Mutations in a nanobody directed against a DUF559 domain-containing protein

Target, a DUF559 domain-containing protein from Cytophagales: MRRQPTLAEEVLWQHLRGNQTGLRFRRQHVIDRYIADFICLPAKLIIEVDRCYHSEPEQTAYDEGRTFDLATLGYTVLRFANEEVLHQTASVLARIRQHLP

Starting nanobody binder, numbered sequentially rather than by an antibody scheme: EVQLVESGGGLVQPGGSLRLSCAASGFTVSDYFIAWFRQAPGKEREGVSGIFSKFGVIYYADSVKGRFTISSDNAKNTVYLQMNSLRPEDTAVYYCARHSLSSNEILGESAYDYWGKGTLVTVSS

Co-folded model of the target and the binder:
């Protein structure tokens, strides 16, 4: 069962969908034991959007373990705050583009 | 002063159509996610549809997909809800609301900081 999309996820998806970047992104894609918010398989790039700046120690450890596991599979993980996506959308897209061929 | 003024409600037979308008003032509608909510008698207010025209985002609750269409006319600073194939369960007061952009919920009522007074839609045989 997939969770409800967030506003920031919908905003970002509108810019990633339909080969607008030159490479195909998929959303809510299962990889290993994780679900990626967005993934570009050819570039081995995962994009994650979350809702807060502060990190609880438990959440930080989970995120670090997740990033490590995915890196062993060759994936780079970019994380953005919801506020970055909604208010600094151009900057978010520029960082994503830096990781694409 | 931020204001949202709904119009277009009325009485319609099942299967009929209505177009609701939300005229905004005090801000630019394209800079915000603007949504329609509705509240039927004895029920909680529920989100119906929303539009973030700046980003081309449109969202529909499952109960209205395929029957309702949201749009905006940014030159008139107005959002519309075209309601087709109306059913008795669509009877409600319909509200226009502006998303605060400080919450990530799309149709969660608490995510909205400004509300119109509502317009009544009655679908009755």
């Amino acid at each position: 069962m997939r969770r409800q999309p967030t506003l920031a996820e919908e905003v970002l998806w509108q810019h990633l969908r339909g080969n607008q970047t030159g490479l195909r992104f998929r959303r809510q894609h299962v990889i290993d034991r994780y679900i990626a918010d967005f993934i570009c398989l050819p570039a081995k790039l995962i994009i994650e959007v979350d809702r807060c700046y502060h990190s609880e120690p438990e959440q930080t450890a989970y995120d670090e373990g997740r990033t490590f596991d995915l890196a062993t599979l060759g994936y780079t993980v970019l994380r953005f705050a919801n506020e970055e996506v909604l208010h600094q959308t151009a900057s978010v897209l520029a960082r994503i583009r830096q990781h694409l061929p | 002063e931020v204001q949202l003024v709904e119009s277009g409600g009325g009485l319609v037979q099942p299967g009929g159509s209505l177009r609701l308008s939300c005229a905004a003032s005090g801000f630019t509608v394209s800079d915000y996610f603007i949504a329609w909510f509705r509240q039927a008698p004895g029920k909680e207010r529920e989100g119906v549809s929303g539009i973030f025209s700046k980003f081309g985002v449109i969202y529909y609750a499952d109960s209205v997909k395929g029957r309702f269409t949201i749009s905006s006319d940014n030159a008139k600073n107005t959002v519309y809800l075209q309601m087709n194939s109306l059913r008795p369960e669509d009877t409600a007061v319909y509200y226009c609301a502006r998303h605060s952009l400080s919450s990530n919920e799309i149709l969660g009522e608490s995510a909205y900081d400004y509300w119109g007074k509502g317009t009544l839609v009655t679908v009755s045989s």

All structures here are computed rather than measured, so every effect on binding is a prediction.

(1) The first candidate carries G56T in CDR2, where the binder's glycine only grazes target Q14. The mutation is predicted to make the binder neither tighter nor looser than the running best, the starting design, and is not retained. Threonine rests against Q14, but the added contact apparently contributes little.

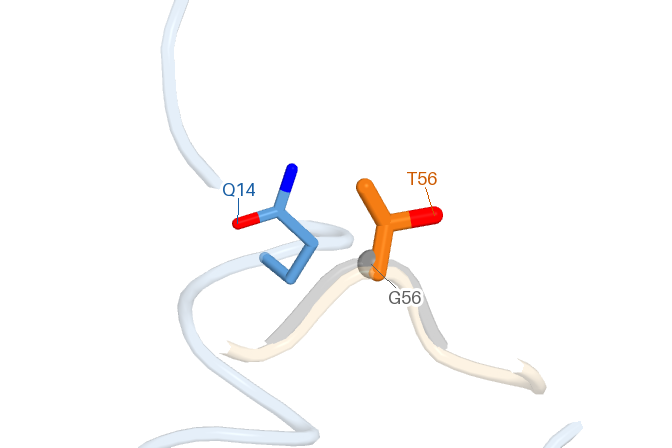
G56T beside target Q14, with the old residue in gray, the new one in orange and the target in blue. Throughout, dashed lines are the polar contacts of just the one model drawn; some don't hold up in repeat predictions, and the text doesn't count them.

(2) F52S and V57H alter two CDR2 residues: F52 contacts target L7 and V11, and V57 contacts target E10 and V11. As long as both are included, the binder is expected to underperform the running best. No reliable binding pose emerges. Removing an aromatic ring from a hydrophobic patch is a plausible cause, although the two effects cannot be separated.

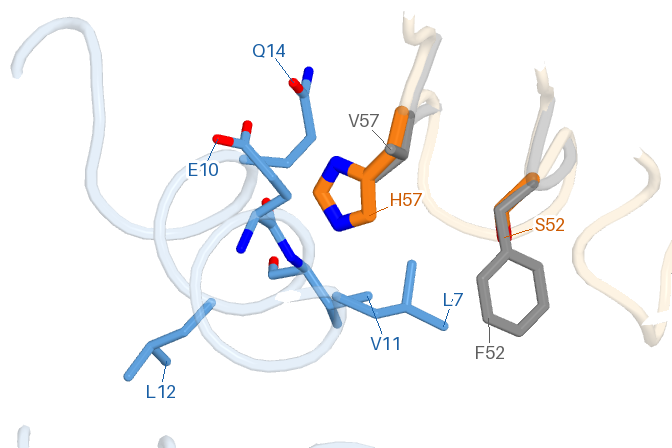
F52S and V57H, laid onto the earlier design's pose, with target L7, E10, V11, L12 and Q14.

(3) Y59F and H99L replace a CDR2 tyrosine that hydrogen-bonds to target Q4 and a CDR3 histidine that lies against target L7. The prediction for this pair is a regression from the running best. The candidate cannot be placed on the target with confidence. Both mutations remove polar groups, and either could be responsible.

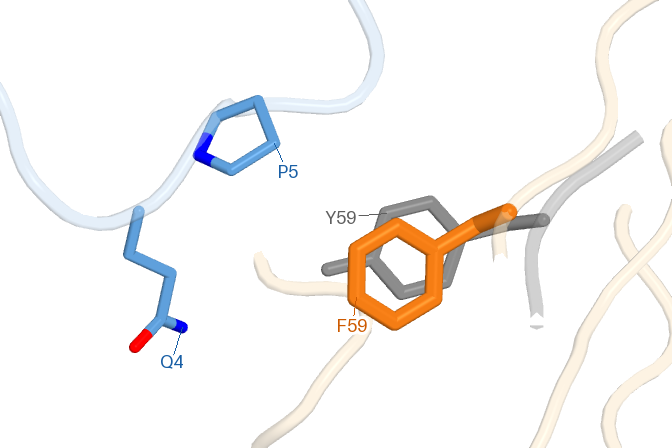
Y59F with target Q4 and P5.

(4) I106Y changes a CDR3 isoleucine that sits against target P5, T6 and L7. Following this mutation, the target is predicted to be bound less well than by the running best. The new contacts are uncertain, but the larger ring may fit poorly at the start of the target helix.

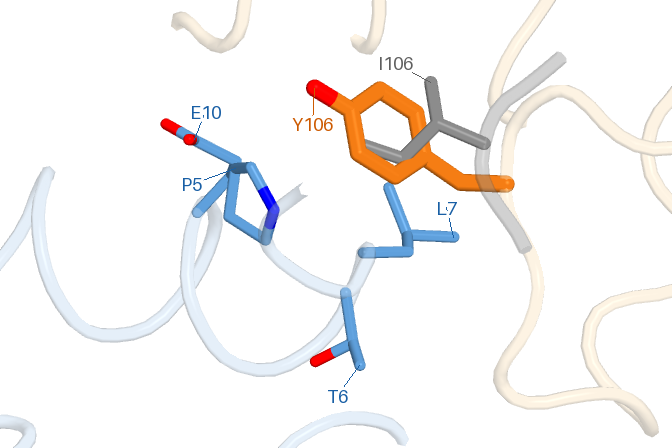
I106Y with target P5, T6, L7 and E10.

(5) I106V shortens the same isoleucine, beside target P5, T6 and L7, by one carbon. Compared with the running best, it produces looser predicted binding. No dependable pose is found. Since both larger and smaller replacements lose ground, the site appears sensitive to side-chain shape.

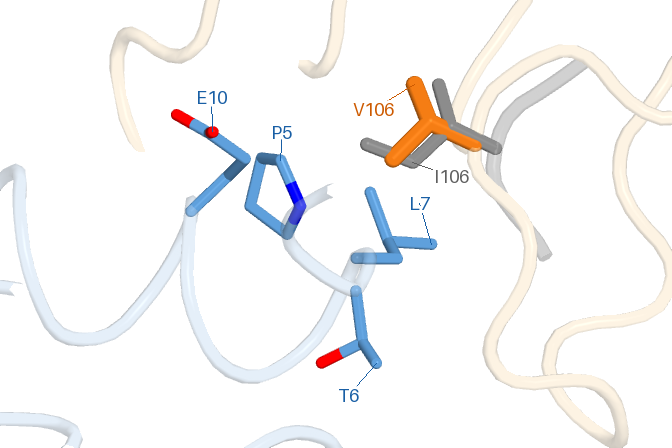
I106V with target P5, T6, L7 and E10.

(6) G56D puts an acid in place of the binder glycine that skims target Q14. In the prediction, this makes the binder looser than the running best, and its placement is unresolved. Threonine is tolerated here, so charge, perhaps through repulsion from target E10, is a likelier cause than simply adding a side chain.

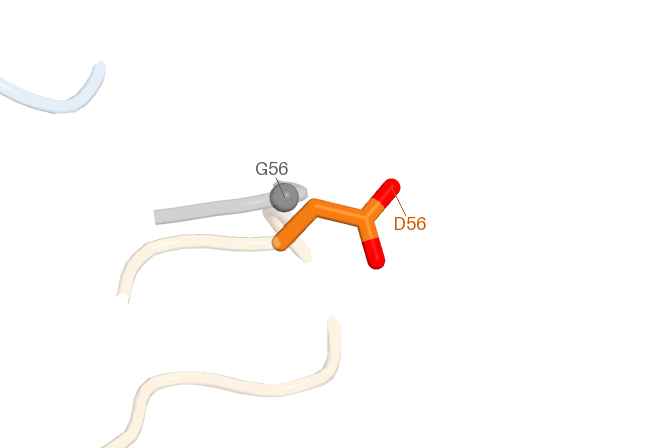
G56D, with no target residue close enough to draw.

(7) F33I replaces the CDR1 phenylalanine that leans on target L7. With this mutation included, the binder is expected to fall short of the running best. The modelled complex has no trustworthy pose. Isoleucine is also hydrophobic, which suggests that the ring's reach or flat face matters.

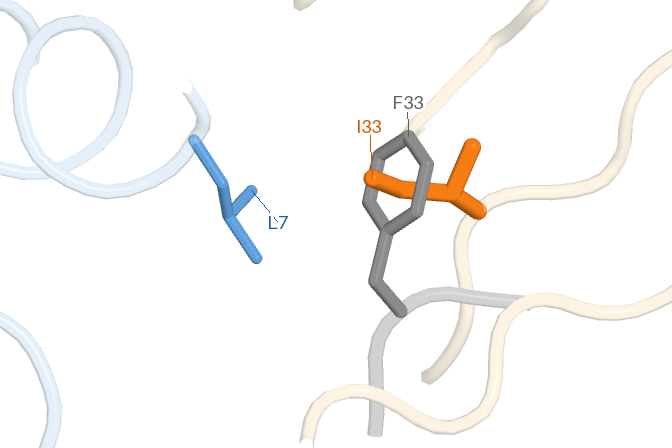
F33I with target L7.

(8) F52Y and F55Q, again made in the starting design, add polarity to CDR2. F52 touches target L7 and V11, while F55 touches target V11, H15 and T89. The computed result is a large improvement, and this candidate becomes the running best. Both new residues keep contact with V11; Y52 loses L7, and Q55 hydrogen-bonds to H15 and T89. An amide probably suits those polar partners better than a phenyl ring does, though neither mutation is tested alone.

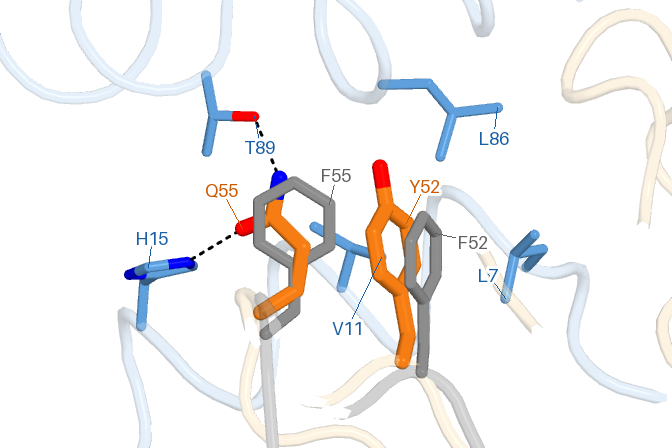
F52Y and F55Q with target L7, V11, H15, L86 and T89.

(9) F33I and Y52K remove the binder rings that meet target L7 and V11, respectively. Following these mutations, the target is predicted to be bound far worse than by the running best. No convincing pose remains. F33I is unfavorable alone in the starting design, and lysine may add the cost of placing a charge against a hydrophobic surface.

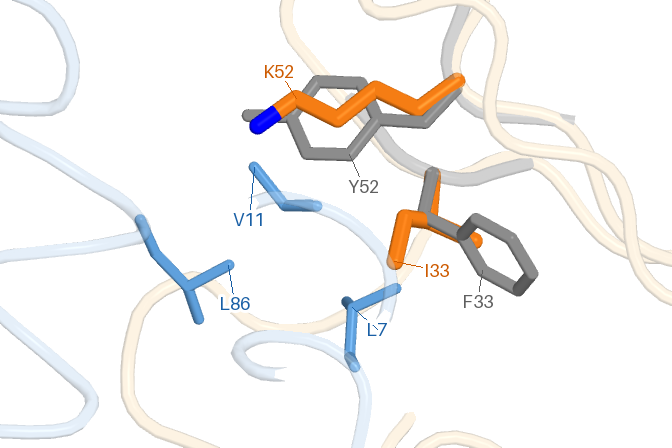
F33I and Y52K, laid onto the earlier design's pose, with target L7, V11 and L86.

(10) N104D alters a CDR3 asparagine that contacts target T6, R51 and N82, hydrogen-bonding to N82 and, backbone to backbone, to target L7. The mutation produces tighter predicted binding than the running best and is carried forward with F52Y and F55Q. D104 itself only brushes T6 and L7. Elsewhere, binder Y52 regains target L7, binder Y59 meets target P5, and the binder's G56 backbone bonds to target Q14. Binder L101 loses a backbone bond to target H87, and binder I106 leaves T6. The benefit may come from this resettling or from distant attraction to R51; the aspartate's direct contacts do not explain it.

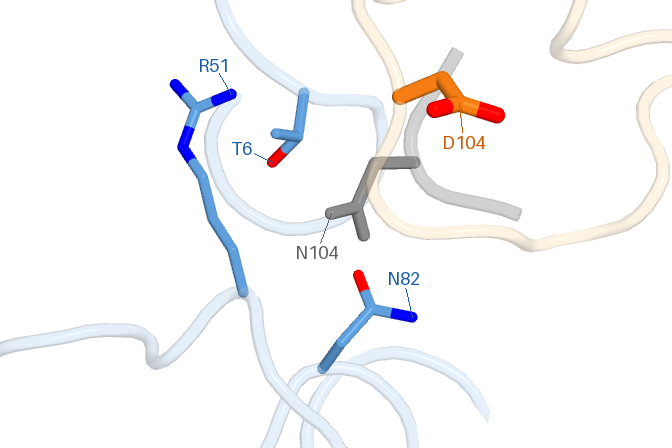
N104D with target T6, R51 and N82.

(11) Y112F removes the hydroxyl from a CDR3 tyrosine with no persistent target contact. It is predicted to make the binder much looser than the running best. F112 also makes no lasting contact, yet binder L101 shifts from target L86 to H87, and the backbone bonds from binder G56 and L101 to target Q14 and N82 disappear. The hydroxyl may help hold CDR3 in shape.

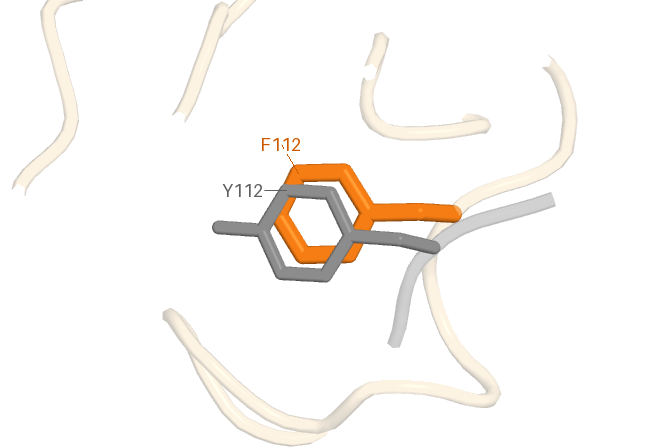
Y112F, with no target residue close enough to draw.

(12) I106Y is now made in the running best, where the isoleucine touches target P5, L7 and E10 and shares a backbone hydrogen bond with P5. With tyrosine included, the binder is expected to underperform by a wide margin. Y106 keeps these contacts and adds target T6, but binder Y59 loses P5 and E10, and binder G56 loses its bond to target Q14. The ring may crowd Y59 off their shared surface.

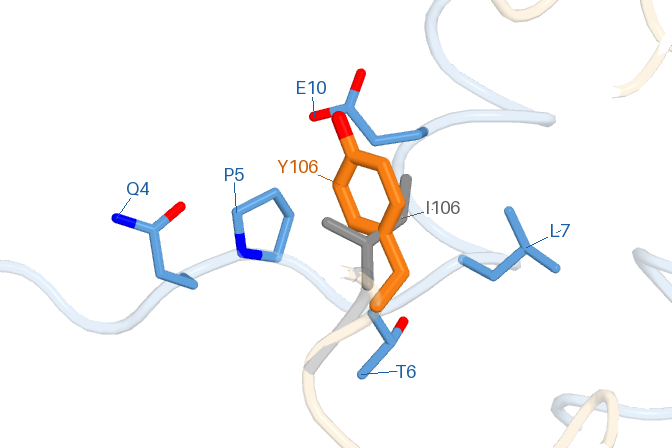
I106Y with target Q4, P5, T6, L7 and E10.

(13) L101E replaces a CDR3 leucine that rests on target L86 and bonds through its backbone to target N82. The prediction shows essentially no change from the running best, which stands. E101 preserves both interactions and hydrogen-bonds to target H87. Binder Q55 gains a bond to the L86 backbone, while binder G56 loses its bond to target Q14. At position 101, the backbone may matter more than the side chain.

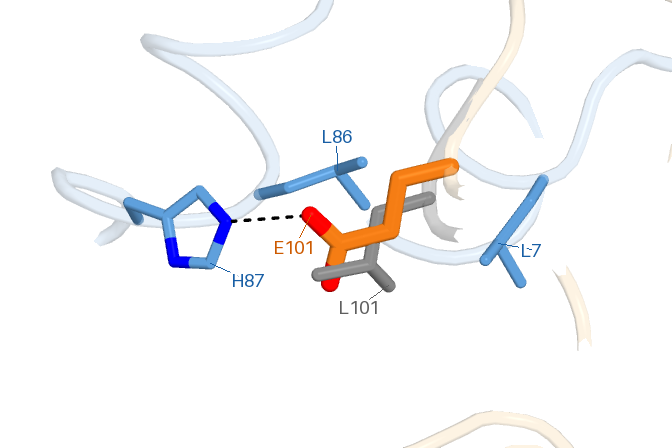
L101E with target L7, L86 and H87.

(14) S103M is combined with Y112F in CDR3. S103 contacts target R51 and N82 and hydrogen-bonds to the R51 backbone; Y112 has no stable target partner. Following both mutations, modelled binding is far weaker than that of the running best. M103 touches target R51, C52 and N82, now bonding to R51 through its own backbone. Binder G56 and L101 lose their bonds to target Q14 and N82, and binder Y59 leaves target E10. Y112F alone could account for the decline, so methionine's effect is unknown.

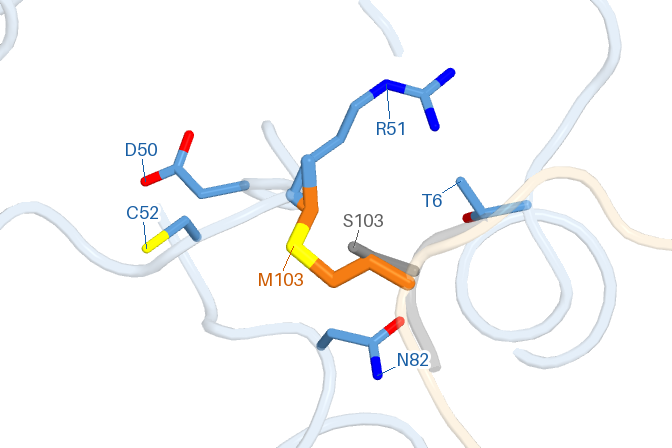
S103M with target T6, D50, R51, C52 and N82.

(15) L107Y and G108F introduce adjacent rings into CDR3, where the L107 backbone bonds to target Q4 and G108 lightly touches it. Compared with the running best, they produce much looser predicted binding. Y107 lies against Q4 without that bond, and F108 finds no steady partner. Binder D104 gains a salt bridge to target R51 and binder L101 reaches target H87, but hydrogen bonds from binder G56, L101 and S103 are lost. Added bulk or the loss of glycine's flexibility may distort the loop.

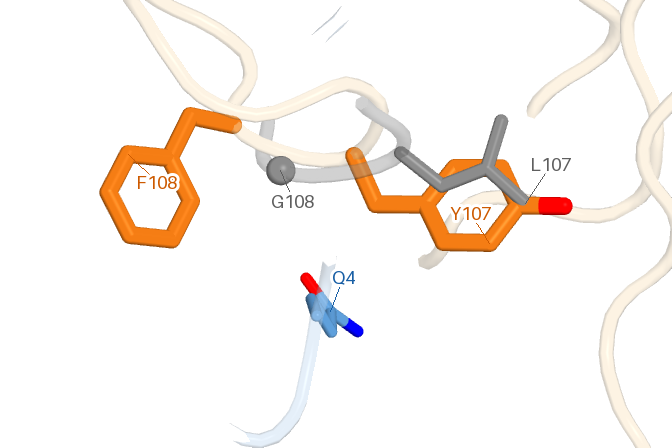
L107Y and G108F with target Q4.

(16) V57I enlarges the CDR2 valine that contacts target E10 and V11. It is predicted to leave the binder looser than the running best. I57 keeps both contacts and reaches target Q14, and binder Q55 bonds to the backbone of target L86, while binder G56 loses its bond to Q14. The extra carbon may disturb how CDR2 sits, although the same exchange of bonds is harmless in candidate 13.

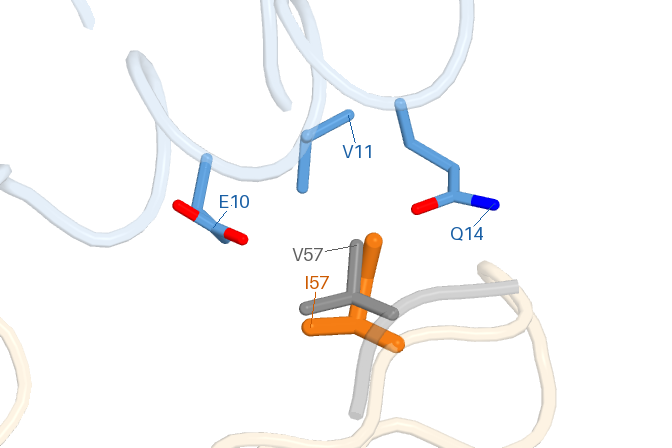
V57I with target E10, V11 and Q14.

(17) Y59R replaces the CDR2 tyrosine lying across target P5 and E10. With this single mutation, the binder is expected to trail far behind the running best. R59 forms a salt bridge with E10 but leaves P5. Binder L101 trades its backbone bond to target N82 for one to H87, and binder D104 settles against target T6. Binder Y52 loses target L7, and binder G56 its bond to target Q14. The ion pair apparently cannot offset this wider rearrangement.

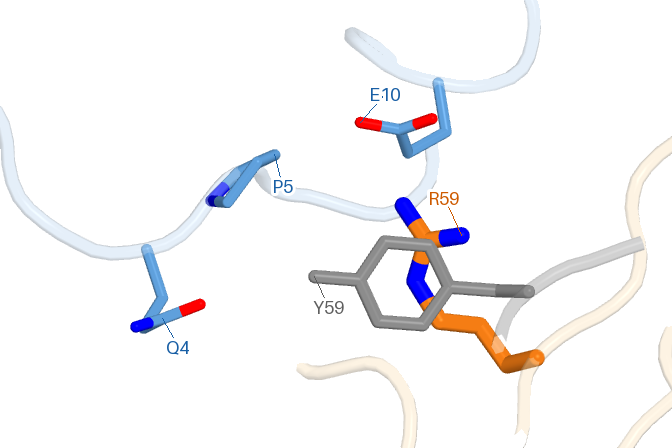
Y59R with target Q4, P5 and E10.

(18) D104E lengthens the CDR3 aspartate that grazes target T6 and L7. The computed outcome is about level with the running best, so aspartate stays. E104 makes only glancing contact with target P5, T6 and L7. The equivalence of the two acids suggests that charge matters more here than close fit.

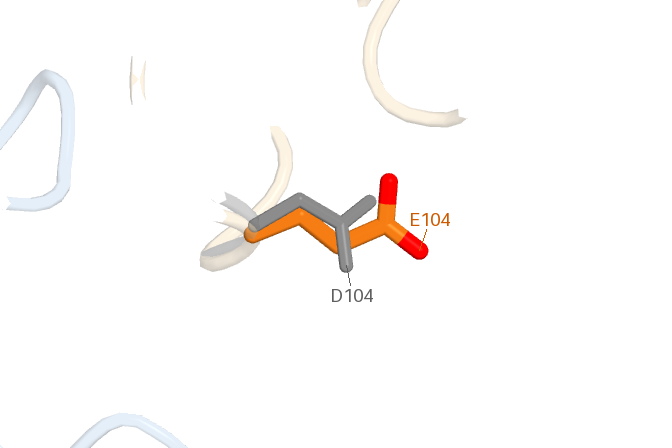
D104E, with no target residue close enough to draw.

(19) Y59R is paired with L101G. Binder Y59 contacts target P5 and E10, while binder L101 touches target L86 and bonds to target N82. Following these mutations, the target is predicted to be bound about as well as by the running best, which is kept. R59 again forms a salt bridge with E10, and G101 retains the N82 bond. Binder Y32 meets target H87, and binder Y52 and Q55 bond to the L86 backbone, although binder G56 and S103 lose their bonds to target Q14 and R51. Removing the leucine side chain seems to permit a fit that compensates for Y59R.

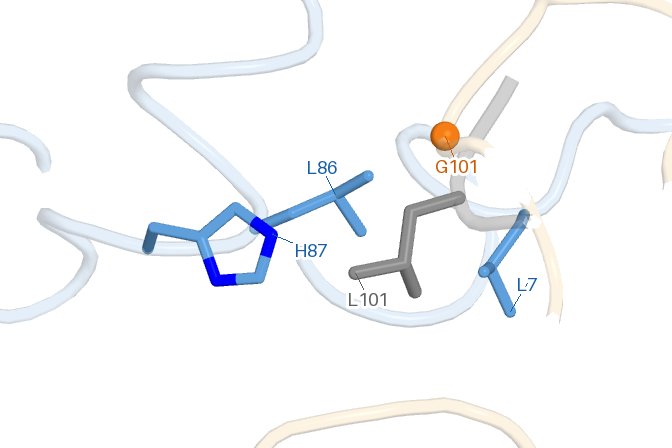
L101G with target L7, L86 and H87.

The best design overall is candidate 10, carrying F52Y, F55Q and N104D. It is predicted to bind far better than the starting design, with moderate confidence in the modelled interface.

Final binder: EVQLVESGGGLVQPGGSLRLSCAASGFTVSDYFIAWFRQAPGKEREGVSGIYSKQGVIYYADSVKGRFTISSDNAKNTVYLQMNSLRPEDTAVYYCARHSLSSDEILGESAYDYWGKGTLVTVSS

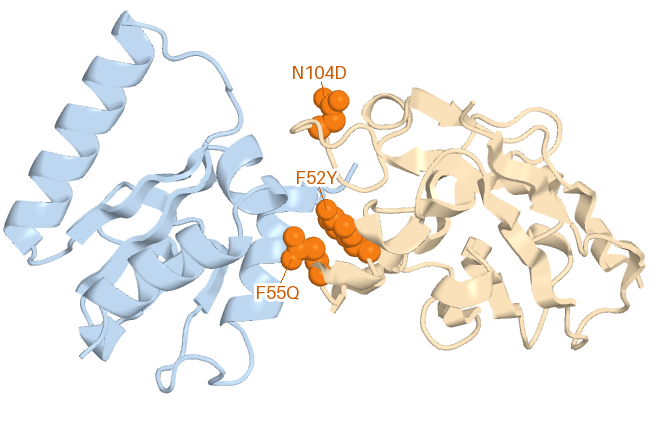
The final complex, with the target in pale blue, the binder in pale orange and the side chains changed by F52Y, F55Q and N104D as orange spheres.

Against this target, the predictions favor a closely fitted, largely hydrophobic cover for target P5, L7, E10 and V11. On the binder, this means aromatic rings at 33 and 52, valine at 57, tyrosine at 59 and isoleucine at 106, with H99 also meeting target L7. Beside that patch they favor polar residues: glutamine at 55, tested together with Y52, to bond with target H15 and T89, and either acid at 104.

CDR3 adds hydrogen bonds from binder S103 to target R51, from binder E105, I106 and L107 to target Q4 and P5, and from the backbone at 101 to target N82. Position 101 accepts different side chains, but loss of its N82 bond accompanies several large predicted declines. Binder Y112 is best retained despite having no steady target contact.

The predictions disfavor resizing I106, enlarging V57, aspartate at 56, isoleucine at 33, paired rings at 107 and 108, and arginine at 59 while leucine remains at 101. An added contact or salt bridge is no assurance of tighter predicted binding when the surrounding interface shifts.